# Editing a minibinder against a DUF3349 protein

The target is a DUF3349 domain-containing protein from Mycobacteriaceae, possibly a single domain of it: MRQQIQSACDDVYRNPDDEGAVDRLRDLLGAEAGVSQTIWRRLVKLACDKLYDSPDDQDSRDLLLVLLTARGSATLYE

The starting binder is a 91-residue miniprotein: MSKKEKKRKLALLFVKIVNLIIQILELLLELIKKLKKKKIPDAEKVAKKIEKAIKELEEIAKNSPEYSEWINDVIEVFRNFLEFILERYKQ

Folding the sequences together gives this model.
Amino acid sequence: MRQQIQSACDDVYRNPDDEGAVDRLRDLLGAEAGVSQTIWRRLVKLACDKLYDSPDDQDSRDLLLVLLTARGSATLYE
Amino acid sequence: MSKKEKKRKLALLFVKIVNLIIQILELLLELIKKLKKKKIPDAEKVAKKIEKAIKELEEIAKNSPEYSEWINDVIEVFRNFLEFILERYKQ
Repeated sequence: MRQQIQSACDDVYRNPDDEGAVDRLRDLLGAEAGVSQTIWRRLVKLACDKLYDSPDDQDSRDLLLVLLTARGSATLYE
Repeated sequence: MSKKEKKRKLALLFVKIVNLIIQILELLLELIKKLKKKKIPDAEKVAKKIEKAIKELEEIAKNSPEYSEWINDVIEVFRNFLEFILERYKQ
């Protein structure tokens, strides 16, 4: 997941006028954008707790990354 | 500023914020590893890099009303996680 997010961000950086690149970044992050604040906080804490115990755990790393970045994806409309 | 130019600037700023988030997350994980291995001088250097990158996020939040609420939520998570890591190391 991290590599997919980084690649999508690189595409937007190269050409921010490319609406397809922006749409792909938004779609990649959008699956988690509708999570309520309460659920979001609980999932963030669970991921952080797991990462302290196991900093190489890829699933928790990807979950935390998506939670934090999806928060802002709604502003990428249009 | 035209509608298209604003959309372009917001997209570039979003990417900049995401790259900082990735950077800080990787530094936090490195900090955990250094502390668990008792590499304290290295851990202190990593913690300073984390604070510097959080300050970059704070500066963006001041200048970007479109993203400030999001960035401040992220900063809160990172500062709480940093505090949690450092407290657990101290026992």

The site is mostly helical, with a hydrophobic stretch including target Leu65 and Leu68, bordered by charged residues. The binder meets it with helices 1 and 3. All structures and binding outcomes here are computed, not measured. Each round edits the best design so far, called the reference.

## Round 1: Phe14Leu

True or false: this variant is predicted to outperform the reference. False, the two tie.

In helix 1, Phe14 lies against target Leu25, Leu29, Gly72, Ser73 and Leu76. Leucine retains only the first two, suggesting that a smaller hydrophobic group suffices. Phe14 stays.

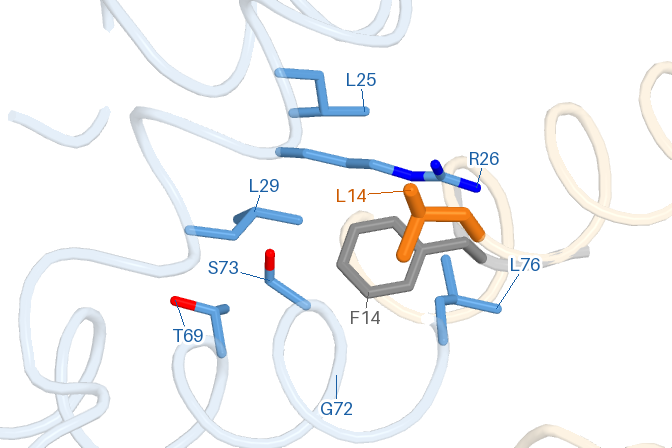
Phe14Leu near target Leu25 and Leu29, with the old side chain gray, the new orange and the target blue. Only one of the repeated predictions is pictured each time, with dashes for its possible hydrogen bonds; the discussion ignores those that don't recur across predictions.

## Round 2: Lys7Phe

Does this edit weaken or strengthen the predicted grip? Neither, it is essentially unchanged.

Lys7, early in helix 1, only grazes target Glu78. Phenylalanine reaches target Val22 and Leu76, but the added hydrophobic contact brings no evident benefit and is not kept.

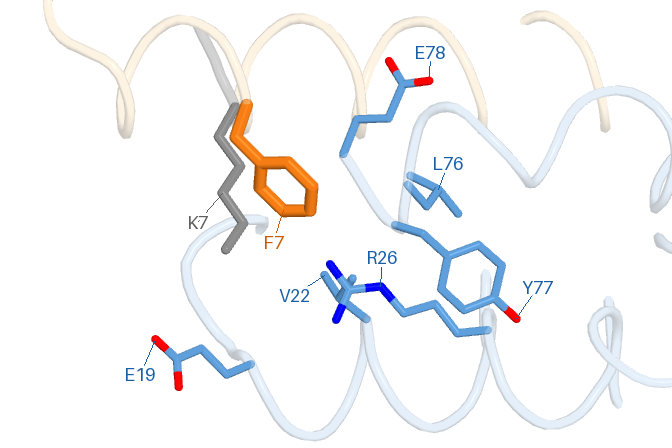
Lys7Phe near target Val22, Leu76 and Glu78.

## Round 3: Lys7Arg and Asn19Tyr

Do these edits reduce predicted binding? No, they increase it, and both enter the reference.

Arg7, like lysine, just brushes target Glu78. Midway along helix 1, Asn19 has no stable partner, whereas tyrosine rests against target Gln6 and Cys9 and hydrogen-bonds to Asp10, including its backbone. A long ring with a polar tip plausibly suits this spot, though neither edit is tested alone.

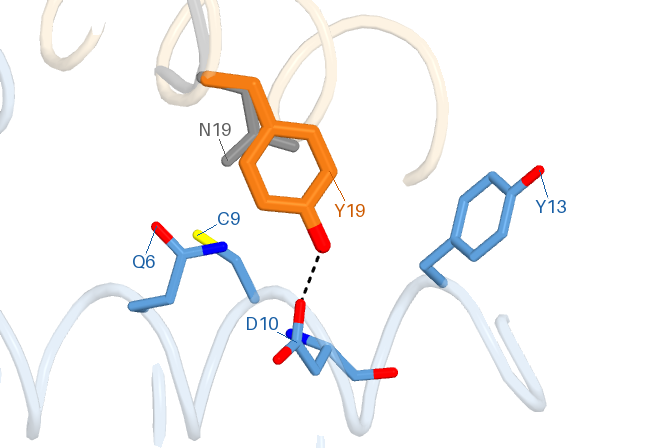
Asn19Tyr near target Gln6, Cys9 and Asp10.

## Round 4: Ala11Ile

Does predicted binding rise after this edit? Yes, it rises, and Ile11 is carried forward.

Ala11 in helix 1 scarcely reaches target Val12, Val22 and Leu76. Isoleucine settles against Val22, probably filling a hydrophobic gap. Binder Tyr19 and Tyr67 also gain hydrogen bonds, to the target's Cys9 backbone and Thr75 respectively.

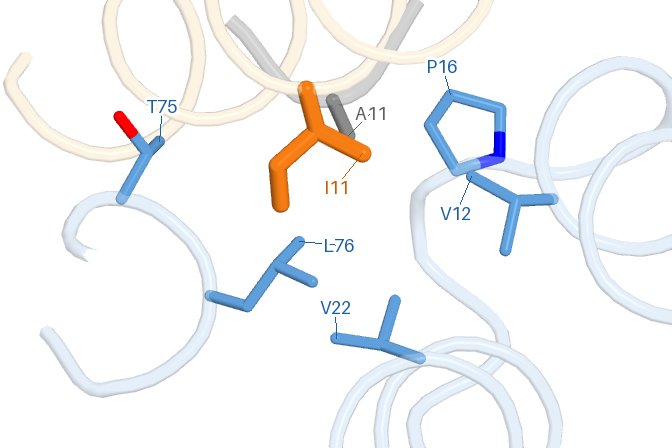
Ala11Ile near target Val12, Val22 and Leu76.

## Round 5: Ile22Leu, Trp70Ser and Val77Met

With these edits, is the modelled complex more or less stable? Far less stable, so the reference stands.

Leu22 in helix 1 adds target Ile5 and Gln6 to the existing Leu65 contact. In helix 3, Trp70 covers target Thr69, Arg71 and Gly72 and hydrogen-bonds to the Leu68 backbone. Serine keeps Gly72 and bonds to the Arg71 backbone instead. Met77 loses valine's contact with target Leu68. Removing the broad ring may matter, but the edits are confounded.

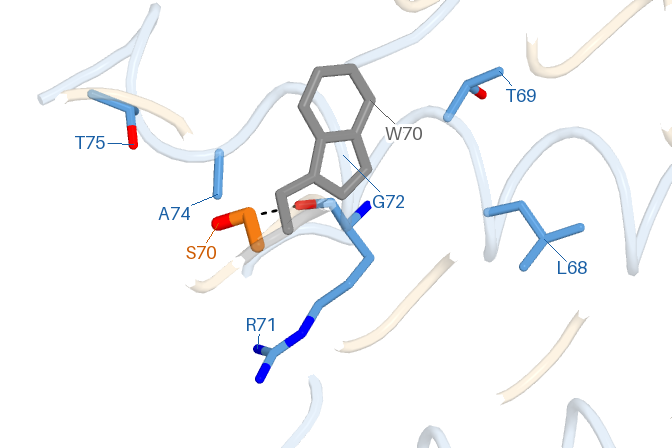
Trp70Ser near target Leu68, Thr69, Arg71 and Gly72.

## Round 6: Tyr89Phe

True or false: this variant is expected to bind better than the reference. False, they are about level.

At the end of helix 3, dropping the hydroxyl turns a glancing contact with target Tyr52 into packing. Binder Ile85 loses that same partner, perhaps cancelling the gain. Tyr89 stays.

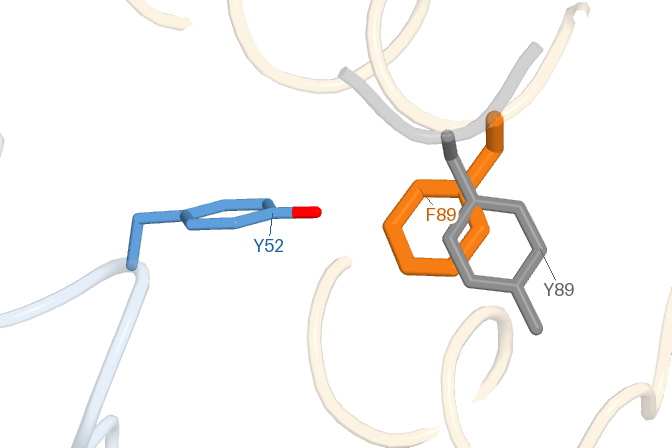
Tyr89Phe beside target Tyr52.

## Round 7: Arg8Phe, Val18Ser and Phe81Leu

Do these edits loosen or tighten the predicted grip? They loosen it and are dropped.

In helix 1, Phe8 still touches target Pro16 but cannot form arginine's salt bridge with Asp17. Small, polar Ser18 largely gives up valine's packing against target Cys9 and Thr69. In helix 3, Leu81 trades target Cys48 for Tyr52. Any of these could contribute.

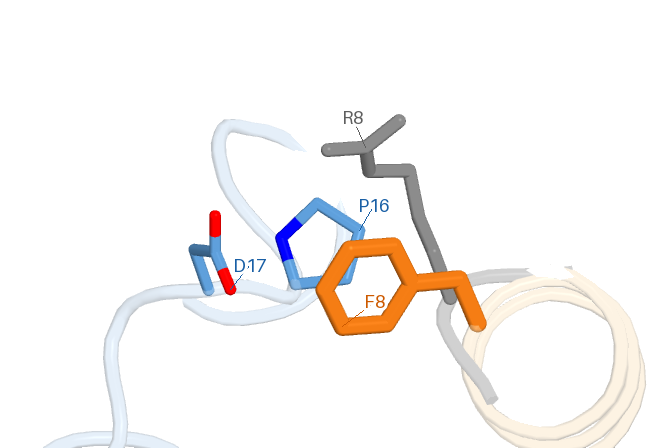
Arg8Phe near target Pro16 and Asp17.

## Round 8: Lys4Arg, Ile21Asp and Leu25His

Do these helix 1 edits reduce predicted binding? Yes, sharply, and none is kept.

The variant cannot be placed reliably on the target, so its contacts are unknown. In the reference, Lys4 skims target Asp17, while Ile21 meets target Leu68 and Thr69, and binder Leu25 meets target Leu65. Putting charged and polar groups against those leucines is the likely problem.

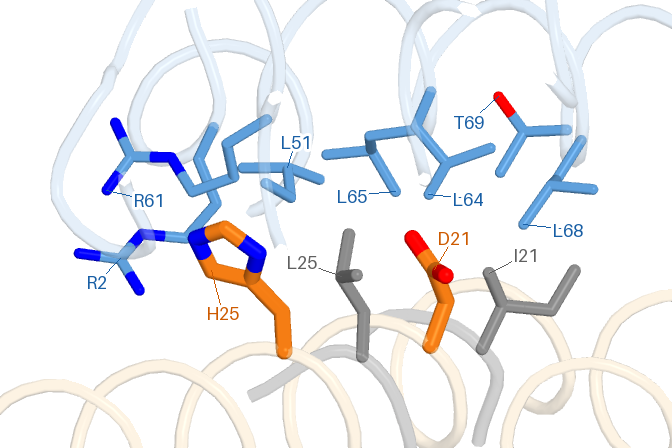
Ile21Asp and Leu25His, laid onto the reference pose, near target Leu65, Leu68 and Thr69.

## Round 9: Ile22Met, Lys33Arg and Phe84Met

Does computed binding rise after these edits? Yes, and all three join the reference.

Flexible Met22 extends from target Leu65 to Arg2 and Gln6. Late in helix 1, Arg33 preserves lysine's salt bridge with target Asp56 and adds a hydrogen bond to the Pro55 backbone. In helix 3, Met84 retains target Tyr52 and adds Cys48, while binder Arg88 gains a salt bridge with target Asp49. The credit cannot be divided.

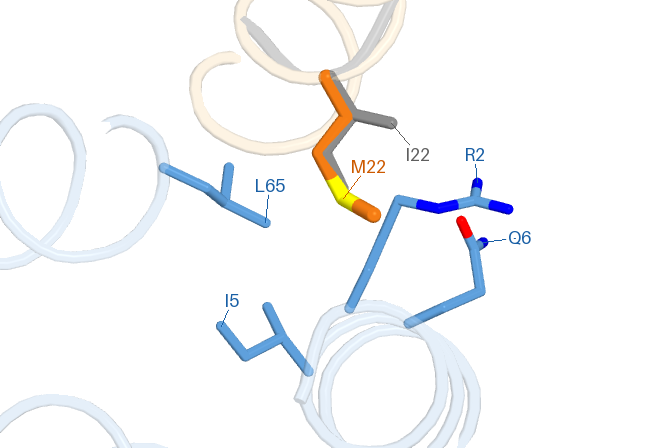
Ile22Met near target Arg2, Gln6 and Leu65.

## Round 10: Tyr19Thr and Leu25Ser

Is the predicted complex now more or less stable? Much less stable, so both edits are discarded.

Thr19 loses tyrosine's hydrogen bonds to target Cys9 and Asp10. Ser25 gives up target Leu65 and only skims Leu64 and Leu68. Both side chains seem too short to replace what is removed.

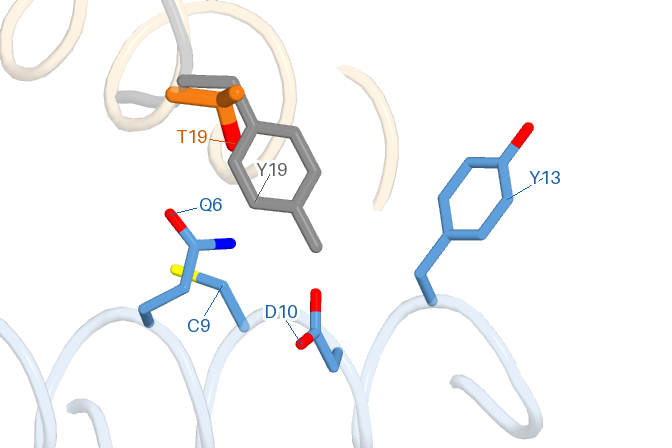
Tyr19Thr near target Gln6, Cys9 and Asp10.

## Round 11: Ile11Trp, Phe14Met and Met84His

True or false: this variant is predicted to beat the reference. False, it falls far behind and is set aside.

Trp11 spreads beyond target Val22 to Leu25, Arg26 and Leu76, while Met14 loses target Leu25 and Ser73. His84 loses target Cys48, and binder Arg88 loses its salt bridge. Tryptophan may crowd its neighbor, or histidine may be too polar, but the contacts do not settle this.

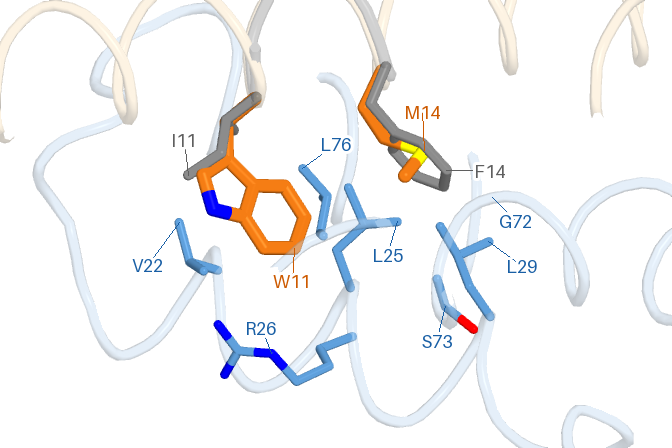
Ile11Trp and Phe14Met near target Val22, Leu25 and Leu76.

## Round 12: Arg33Val, Tyr67Ser and Trp70Asn

Do these edits weaken or strengthen the modelled hold? They weaken it and are not adopted.

Val33 still touches target Pro55 but forfeits the hydrogen bond and salt bridge. In the binder's loop, Ser67 hydrogen-bonds to target Thr75 without tyrosine's packing. Asn70 retains only target Arg71. Each smaller side chain sheds interactions, so the cost may be shared.

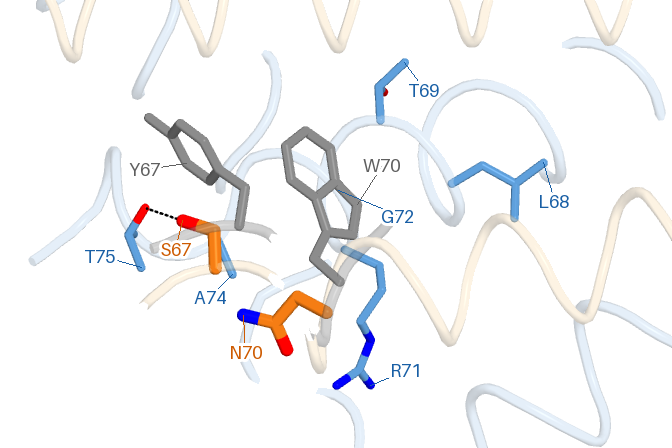
Tyr67Ser and Trp70Asn near target Arg71, Gly72 and Thr75.

## Round 13: Phe14Gln and Glu26Ala

Does this pair reduce predicted binding? Yes, it does, and the reference is unchanged.

Gln14 keeps only target Leu76, and Ala26 in helix 1 loses glutamate's salt bridge with target Arg2. Since leucine is tolerated at position 14, any cost there probably reflects polarity more than the missing ring.

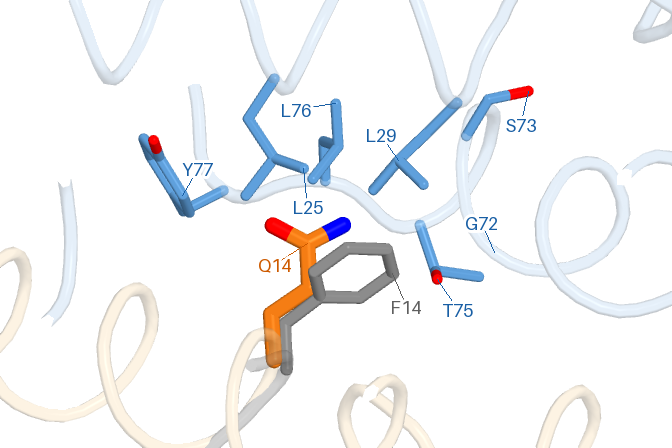
Phe14Gln near target Leu25, Leu29 and Leu76.

## Round 14: Tyr19His and Phe78Ile

Does predicted binding rise with this pair? No, it falls, and neither edit is retained.

His19 merely brushes target Gln6, losing the bonds to Cys9 and Asp10. In helix 3, Ile78 loses phenylalanine's contact with target Leu68. Both replacements appear to lack the necessary reach.

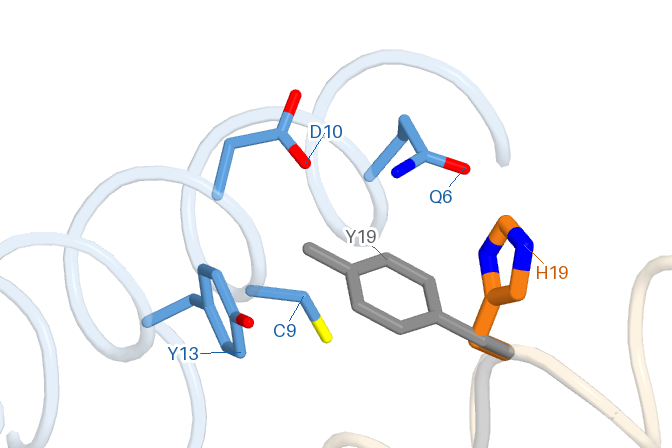
Tyr19His near target Gln6, Cys9 and Asp10.

## Round 15: Met22Ser, Ile32Met and Ile85Tyr

Do these edits leave the modelled complex more or less stable? Less stable, so they are dropped.

Ser22 hydrogen-bonds to target Arg2 but abandons Gln6 and Leu65. Met32 in helix 1 keeps target Pro55 and loses Tyr52, which position 85 touches both before and after. One new polar bond may not repay the lost packing.

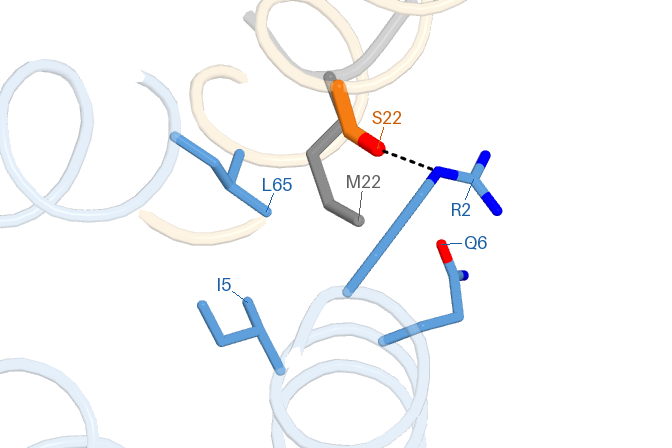
Met22Ser near target Arg2, Gln6 and Leu65.

## Round 16: Leu29Ile, Glu30Asp and Trp70Tyr

True or false: this variant is expected to outperform the reference. False, they tie, and the reference stays.

In helix 1, Ile29 keeps target Pro55 and Arg61 but loses Leu51, and neither acid at position 30 has a lasting partner. Tyr70 preserves the hydrogen bond to the target's Leu68 backbone and still covers Arg71 and Gly72, suggesting that another large polar aromatic can serve.

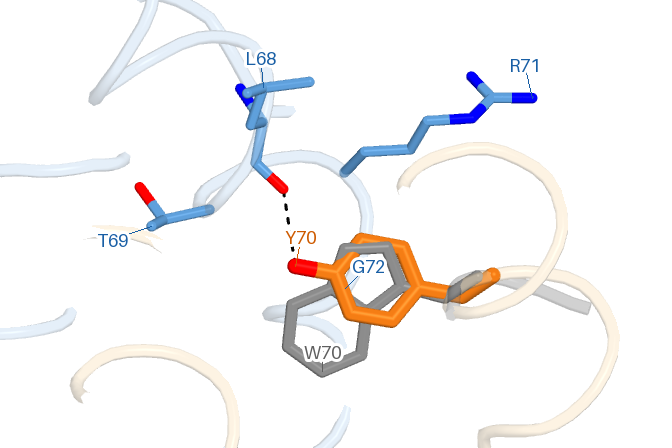
Trp70Tyr near target Leu68, Arg71 and Gly72.

## Round 17: Val77Ala and Ile85Thr

Does this pair weaken or strengthen the predicted grip? Neither appreciably, and it is not kept.

Ala77 largely withdraws from target Trp40, Val44 and Leu68, while Thr85 still meets target Tyr52. Binder Asp73 picks up target Trp40 and binder Met84 picks up target Asp49, which may compensate.

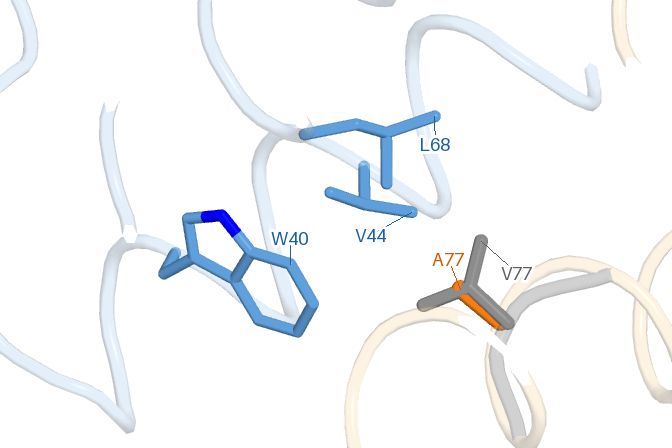
Val77Ala near target Trp40, Val44 and Leu68.

## What this target wants from a binder

The best design comes from round 9 and carries Lys7Arg, Ala11Ile, Asn19Tyr, Ile22Met, Lys33Arg and Phe84Met. It is predicted to bind far better than the start, with a confidently modelled interface: MSKKEKRRKLILLFVKIVYLIMQILELLLELIRKLKKKKIPDAEKVAKKIEKAIKELEEIAKNSPEYSEWINDVIEVFRNFLEMILERYKQ

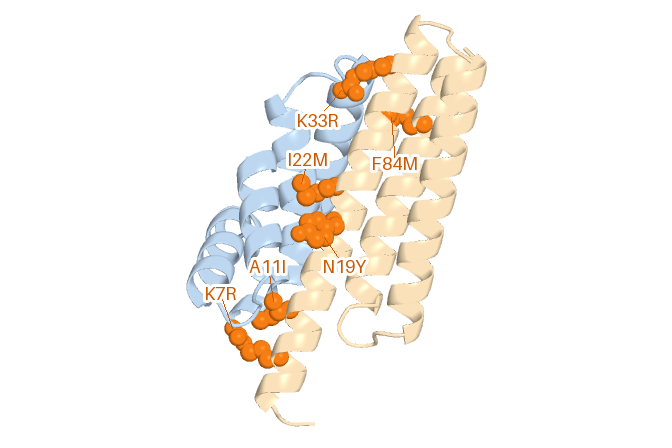
The final complex, with the target pale blue, the binder pale orange and changed side chains as orange spheres.

The predictions favor a hydrophobic face on binder helix 1: isoleucine at 11, phenylalanine or leucine at 14, and nonpolar side chains at 18, 21, 22 and 25, which together cover target Cys9, Leu65 and Leu68. They also favor binder Tyr19 reaching target Asp10, a large aromatic at 70, Phe78 against target Leu68, and Met84 between target Cys48 and Tyr52. Around this core, binder Arg8, Glu26, Arg33 and Arg88 pair with opposite charges.

Only position 11 has an isolated predicted gain, so most of these preferences are inferred from combined edits. Binder positions 30, 85 and 89 appear forgiving, and 77 tolerates alanine. The predictions argue against polar replacements on the hydrophobic face, shorter side chains at 19, small ones at 70, and removing the flanking salt bridges.